The target is Ribonuclease 3 from Acidobacteriota.

Target sequence: MSGRQGALGRLEAGLGHRFARPELLEQALRHRSAAHEQKIPSSERLEFLGDAALSHAVAALLFARWPDASEGDLTRARAALVREASLAGLAERLGLAAALELGSGLREGAAPPAVLADALEAVLGALLLDGGWRSLRAAVNRLVSPLLATLDPAQLALEEPKSTLQELAQKQGLPLPVYREVETRGPAHRRVYVYEVEFGGRVLARGEGPSKKAAQQEAARHGLETLEA

Starting nanobody sequence: QVQLQESGGGLVQAGGSLRLSCAASGSISRILGMGWYRQAPGKEREFVAAINRNGRTEYRDSVKGRFTISRDNAKNTVYLQMNSLKPEDTAVYYCAAVVYKVGYLGEYWGQGTQVTVSS

Here is the predicted structure of the unmutated complex.
């Protein structure tokens, strides 16, 4: 079995779901460019359904896995898992590009990440209609398990230090953190920026980096480490 | 771009031991954790063990007490010590790494190493 039929079989195996109504899967894989050319329904309505279904399934999984995690931690993890680039990566693991039906303008070359991400959502929307919520949750769990095996909510908070520090200030009723450049040194091609972050009206930490944004991130990271001590 | 290099697979008799290694290289600063998966012929790839940046470990129930995952932070290498091996442990073992990339999660996989446990 070769070509598109082989890709469909691999997709079903990767999802752990065999479609009882194969027309749902065919609609999910039909990009609007191909549907327009043929004047038949596209994947777009299934994308709408699948976006909500995916968010629900991921939220349920995180809620059960991390019973002590804060709402902020759960929201951060869900966002990281369902972001376009994450979904495009999952779609690539499923070999979804080979199963897509694209219009003539898109038929050649690699499918853009946005197209892959939308297609995955549409396939999950179709899976929900074909197999119900239990089948959908099982498929989502299978897809995201490699990403979840190593996740720790505290780790993710440290990877988003500026936003995490802002959340802490808001919870304590404090002013938003303020970042101030306090030093810039070195030649233009090897410039080092130094920033301080102010939290609760006092200087909390310093950070440095090759850009203003990197220095601010490092200041916030050091600040979070200081507050945990 | 993270590259994963597995080693340590081979043929062993039931009850024996093997130690798998997986070295990470390239853009490794944002690796959140690493782990091992396995796939036997005709079966789905399944989780075996993982270790995160903080040293927390997780194991598939069927390998708890027999397998130990560990990490050498200086070498960015994880190890899987497999003791009391059984024929059902026969599979290709894959190393995986999870990376945080600008607000999203990426995954990288090694090429796999064969473990064969003879009865």
């Amino acid at each position: 079995m070769s070509g598109r039929q082989g890709a469909l079989g691999r997709l079903e195996a990767g999802l752990g779901h065999r479609f009882a109504r194969p027309e749902l899967l065919e609609q999910a894989l039909r990009h609007r460019s191909a549907a327009h050319e043929q004047k038949i329904p596209s994947s777009e309505r299934l994308e709408f359904l699948g976006d909500a279904a995916l968010s629900h399934a991921v939220a349920a999984l995180l809620f059960a896995r991390w019973p002590d995690a804060s709402e902020g931690d759960l929201t951060r993890a869900r966002a990281a898992l369902v972001r376009e680039a994450s979904l495009a990566g999952l779609a690539e693991r499923l070999g979804l590009a080979a199963a897509l039906e694209l219009g003539s303008g898109l038929r050649e070359g690699a499918a853009p990440p946005a197209v892959l991400a939308d297609a995955l959502e549409a396939v999950l929307g179709a899976l929900l209609l074909d197999g119900g919520w239990r089948s959908l949750r099982a498929a989502v769990n299978r897809l995201v398990s490699p990403l979840l095996a190593t996740l720790d909510p505290a780790q993710l908070a440290l990877e988003e230090p500026k936003s995490t520090l802002q959340e802490l200030a808001q919870k304590q009723g404090l002013p938003l953190p303020v970042y101030r450049e306090v030093e810039t040194r070195g030649p233009a091609h090897r410039r080092v920026y130094v920033y301080e972050v102010e939290f609760g009206g006092r200087v909390l930490a310093r950070g440095e980096g090759p850009s203003k944004k990197a220095a601010q991130q490092e200041a916030a990271r050091h600040g979070l480490e200081t507050l945990e001590a | 771009q993270v590259q994963l290099q597995e080693s340590g697979g081979g043929l062993v008799q039931a009850g024996g031991s093997l130690r798998l290694s997986c070295a990470a290289s390239g853009s490794i600063s944002r690796i959140l954790g690493m782990g091992w998966y396995r796939q036997a012929p005709g079966k789905e790839r399944e989780f075996v063990a993982a270790i995160n940046r903080n040293g927390r470990t997780e194991y598939r129930d069927s390998v708890k007490g027999r397998f130990t995952i560990s990490r050498d932070n200086a070498k960015n290498t994880v190890y899987l010590q497999m003791n009391s091996l059984k024929p059902e442990d026969t599979a290709v073992y894959y190393c995986a790494a999870v990376v945080y990339k600008v607000g999203y999660l990426g995954e990288y996989w090694g090429q796999g190493t064969q473990v064969t446990v003879s009865s």

All structures and outcomes here are computed rather than measured, with the effect of each mutation inferred from a prediction of the interface.

The first design changes G to E at position 103 (numbered sequentially), in CDR3 of the starting nanobody, which serves as the reference. The glycine's backbone forms a hydrogen bond with target R83. Predicted affinity is lower. The glutamate cannot be placed reliably, so the cause is uncertain, but the loop may need glycine's small size or flexibility here.

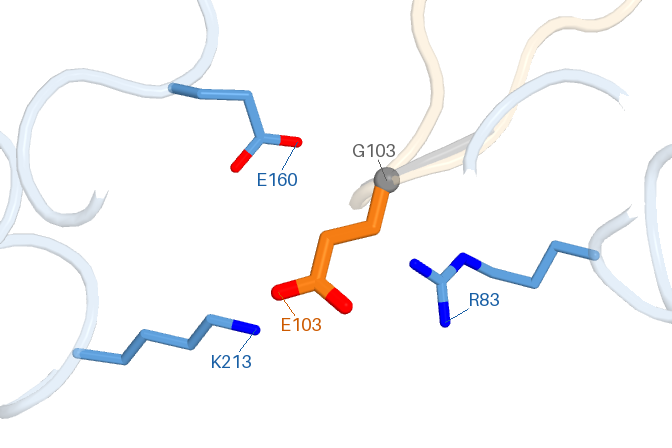
G to E at position 103, with the old residue in gray, the new one in orange, and target R83, E160 and K213 in blue. In every panel, a dashed line is a polar contact in that particular model; a bond that most other predictions lack is treated as absent in the text.

Further along CDR3, E to D at position 107 shortens a side chain that forms a salt bridge with target R93 and rests against both R93 and L147. Predicted affinity is essentially unchanged, and the reference stays. Aspartate keeps the salt bridge and the L147 contact, which suggests that glutamate's extra length adds little.

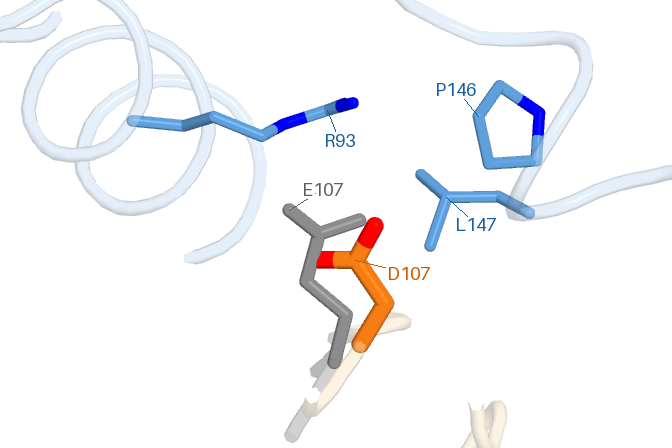
E to D at position 107, with target R93, P146 and L147.

In CDR2, E to Y at position 58 replaces the salt-bridge partner of target R65. The predicted effect is neutral, and the mutation is not kept. Tyrosine only grazes target A149. Binder L105 gains a backbone hydrogen bond to target A80, while binder A50, N54 and L105 lose contacts with target A149, D152 and L151, respectively. The salt bridge appears dispensable, though these shifts may offset one another.

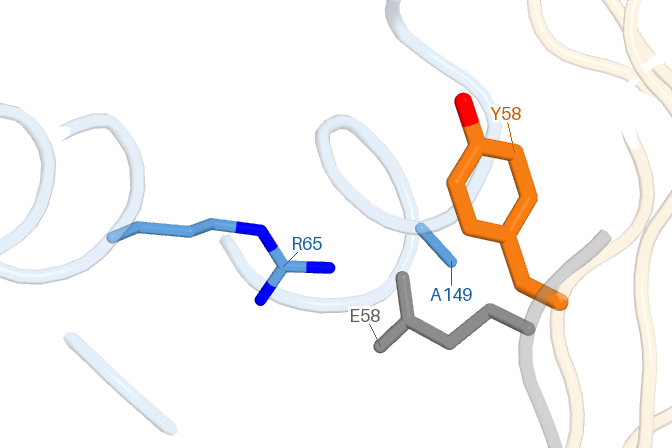
E to Y at position 58, with target R65 and A149.

The next design changes G to Q at position 33 in CDR1, where the glycine lightly touches target T150. It is predicted to bind far worse. No dependable arrangement of the complex emerges; plausibly, there is too little room against the target for a long polar side chain.

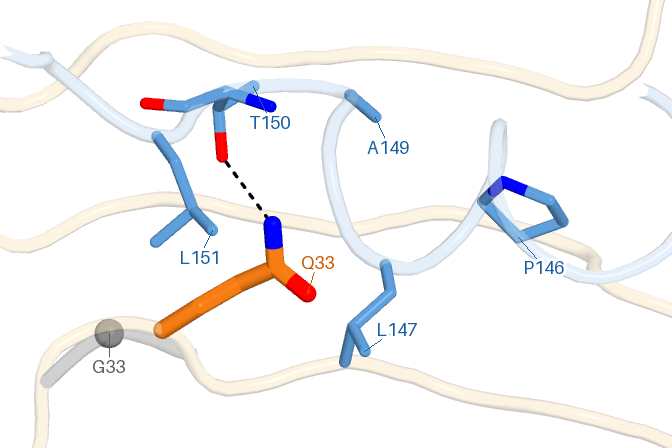
G to Q at position 33, with target P146, L147, A149, T150 and L151.

G to R at position 33 puts a positive charge in place of the same glycine beside target T150. The predicted effect is strongly negative. The binder's placement is again uncertain, and crowding is a likely cause, perhaps compounded by the cost of burying a charge.

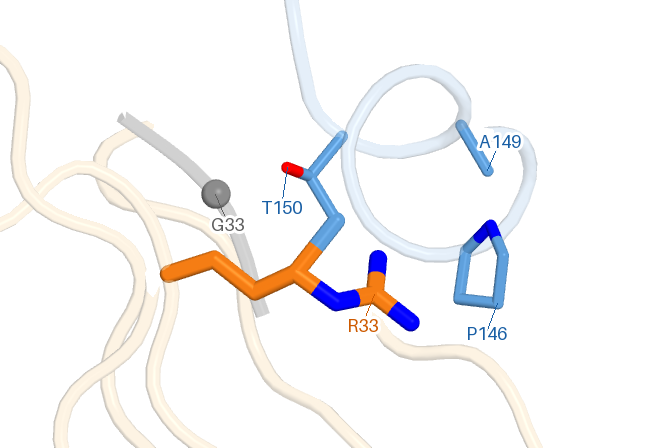
G to R at position 33, with target P146, A149 and T150.

N to Y at position 52 alters a CDR2 residue that lies against target T150. This design is a much poorer predicted binder. There are no trustworthy new contacts to inspect, but an aromatic ring may be too large for the space that asparagine occupies.

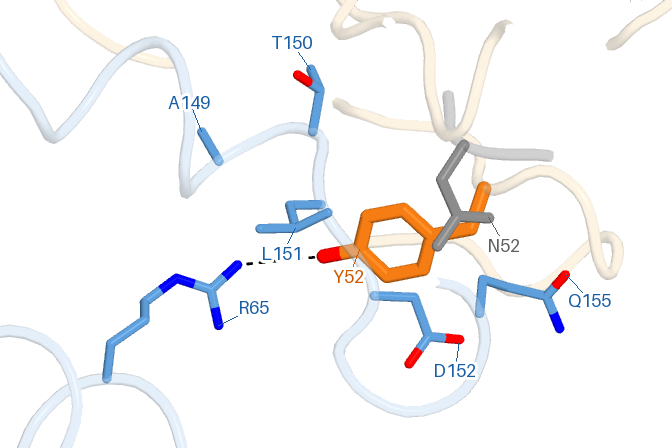
N to Y at position 52, with target R65, T150, L151 and D152.

Back in CDR3, Y to L at position 104 removes a ring that sits against target R83, A85 and S86. The result is expected to be a weaker binder, so the starting sequence remains the reference. The complex is not modelled with confidence. One possibility is that a branched, purely hydrophobic side chain suits this largely polar patch poorly.

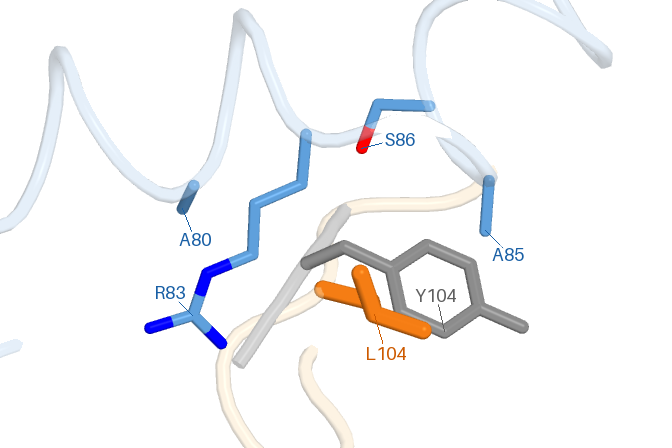
Y to L at position 104, with target A80, R83, A85 and S86.

V to G at position 102 removes a CDR3 side chain that has no consistent contact with the target. Predicted affinity is higher, and this design becomes the reference. The glycine just brushes target E160. Binder R30 is no longer near the like charge of target R221, although binder R56 now approaches target R65. These contacts do not clearly explain the gain; glycine may let the loop settle with less strain.

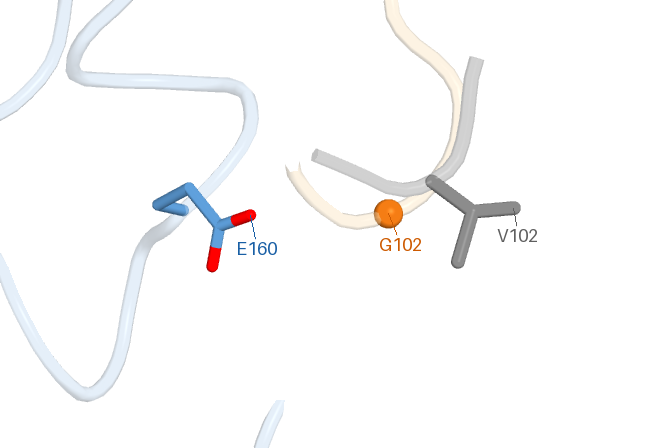
V to G at position 102, with target E160.

On that background, G to L at position 106 adds a side chain at another CDR3 site without a steady target contact. The predicted effect is positive, and the mutation joins G102 in the reference. Leucine makes only a glancing contact with target A85, but binder Y100 now meets target A80 and binder W109 meets target R93. The benefit may therefore be indirect, through better seating of the loop.

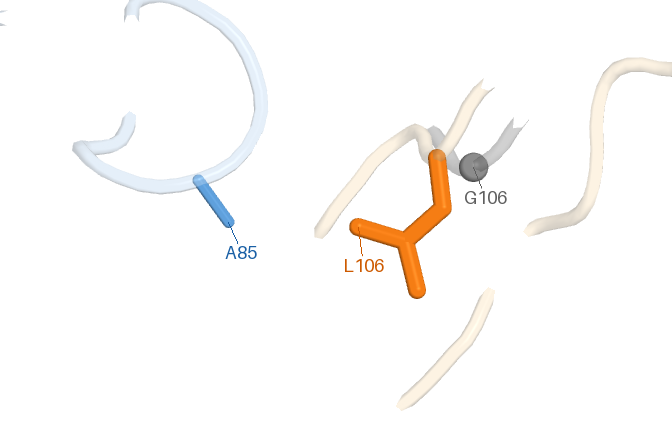
G to L at position 106, with target A85.

G to Y at position 103 replaces a glycine that, in the current reference, skims target A79, A80, R83 and E160. The design is predicted to bind worse. Tyrosine leans on target E160, while binder W109 loses its contact with target R93. Since both an acid and an aromatic residue fare poorly here, the loop probably depends on the close approach or backbone shape that glycine allows.

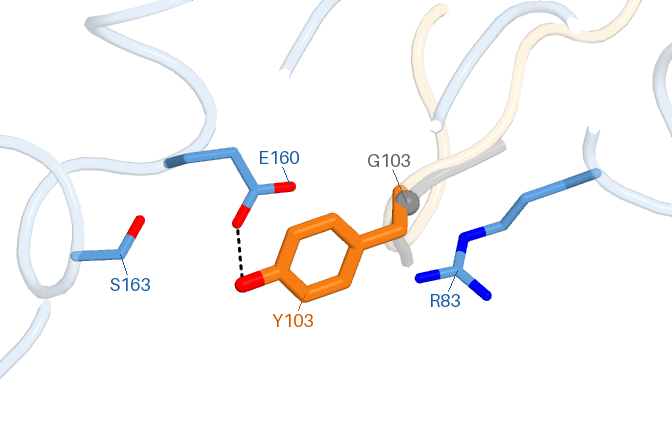
G to Y at position 103, with target R83, E160 and S163.

E to K at position 107 reverses the charge of the residue that pairs with target R93 and touches target L147. Predicted affinity is far lower. The nanobody adopts a different pose, in which the lysine donates a hydrogen bond to the backbone of target L227. Repulsion from R93 likely disfavors the original arrangement.

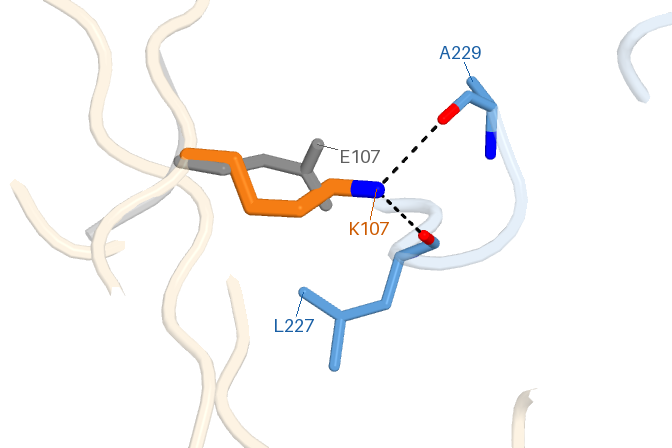
E to K at position 107, with the old binder laid onto the new pose beside target L227 and A229.

Y to S at position 104 exchanges the ring, now resting on target R83 and A85, for a small polar side chain. This design is a better predicted binder and becomes the reference, carrying G102 and L106 with it. Serine retains only the contact with R83, so the gain does not come from added contacts. Given the leucine result, a reasonable inference is that the site favors a hydroxyl with little bulk, although leucine was tried before the neighboring mutations.

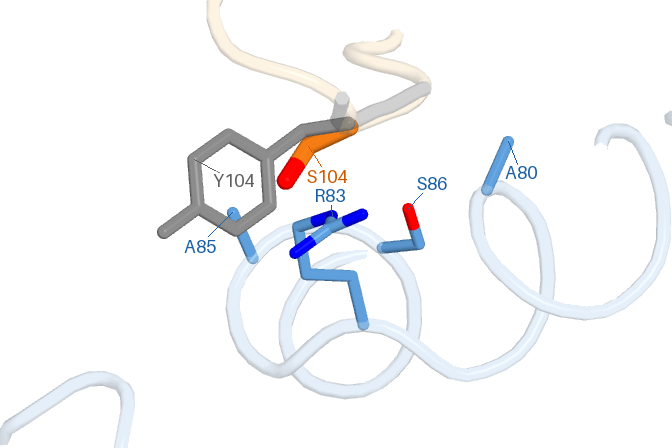
Y to S at position 104, with target A80, R83, A85 and S86.

G to L at position 33 introduces a hydrophobic side chain where glycine scarcely reaches target T150. The predicted effect is negative. Leucine presses against target T150 and L151, and binder F47, N52 and L105 gain contacts, but framework residues Y37, E44 and F47 lose their packing against target R93, G14 and P146, respectively. Added bulk seems to shift the nanobody on the target, consistent with the glutamine and arginine results.

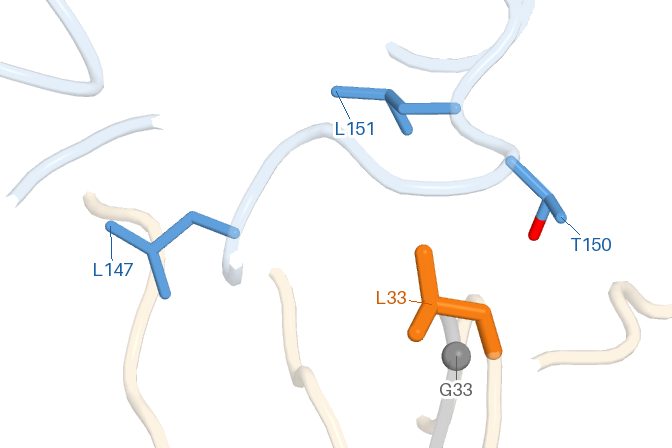
G to L at position 33, with target L147, T150 and L151.

E to Q at position 107 keeps the size but removes the charge of the side chain that forms a salt bridge with target R93 and lies on L147. Predicted binding is about the same, and the reference keeps glutamate. Glutamine holds the L147 contact without the salt bridge, and binder L32 loses touch with target L151. Alongside aspartate and lysine, this suggests that avoiding a positive charge matters more than supplying a negative one.

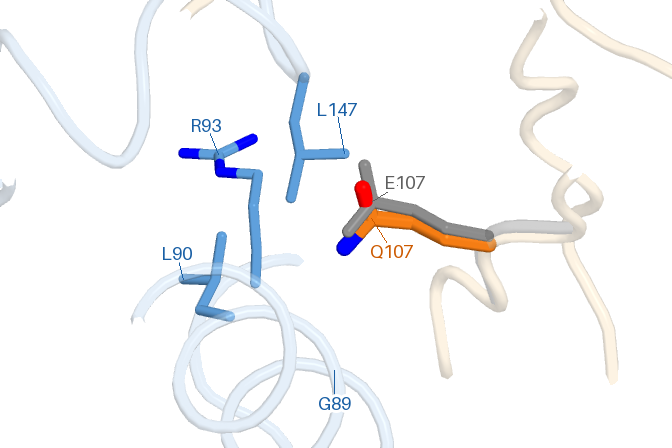
E to Q at position 107, with target G89, L90, R93 and L147.

In CDR2, N to R at position 54 replaces a residue that touches and hydrogen bonds to target D152. The design is expected to be neither a stronger nor a weaker binder and is not carried forward. Arginine stays against D152 and forms a salt bridge, while binder N52 gains packing with target L151. The cost of desolvating and ordering a long side chain may cancel the benefit of pairing charges.

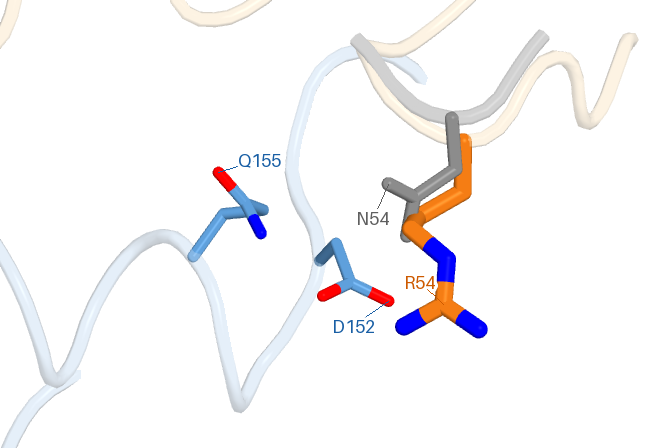
N to R at position 54, with target D152 and Q155.

N to D at position 52 places a charge on a residue that rests against target T150 and hydrogen bonds to the backbone of target L151. Predicted affinity is lower. Aspartate loses both interactions and sits near the like charge of target D152, with a mix of gains and losses elsewhere. Because the shape hardly changes, repulsion and the missing amide donor are the likely causes.

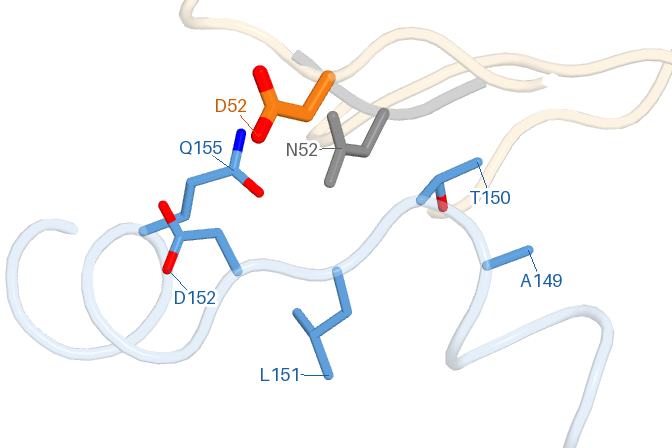
N to D at position 52, with target T150, L151, D152 and Q155.

The best design overall combines V to G at position 102, Y to S at position 104 and G to L at position 106. It is predicted to bind far better than the starting nanobody, and its interface is modelled with confidence.

Final sequence: QVQLQESGGGLVQAGGSLRLSCAASGSISRILGMGWYRQAPGKEREFVAAINRNGRTEYRDSVKGRFTISRDNAKNTVYLQMNSLKPEDTAVYYCAAVVYKGGSLLEYWGQGTQVTVSS

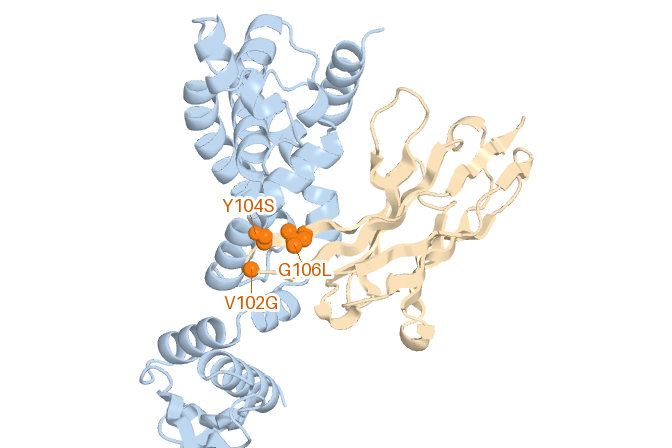
The whole final complex, with the target in pale blue, the binder in pale orange and the side chains that differ from the start as orange spheres.

Against this target, the predictions favor a binder that covers the nonpolar helical surface and meets the surrounding residues with polar groups. In CDR3, V98 lies on target L147 and T150, Y100 on target L156, E159 and E160, and L105 on target A80, L81 and L151. Framework Y37 and F47 cover target P146, while binder E44 and R53 form salt bridges with target R142 and E159, respectively. None of these binder positions is varied here, so their importance rests on modelled contacts alone.

Among the binder positions that are varied, the predictions favor glycine at 33, 102 and 103, a small polar serine at 104, leucine at 106, and asparagine at 52 to hydrogen bond with the target backbone. There is more freedom at 54, which accepts asparagine or arginine, at 58, which accepts glutamate or tyrosine, and at 107, which accepts either acid or glutamine. They disfavor added bulk at 33 and 103, an aromatic ring or negative charge at 52, leucine at 104, and a positive charge at 107 facing target R93.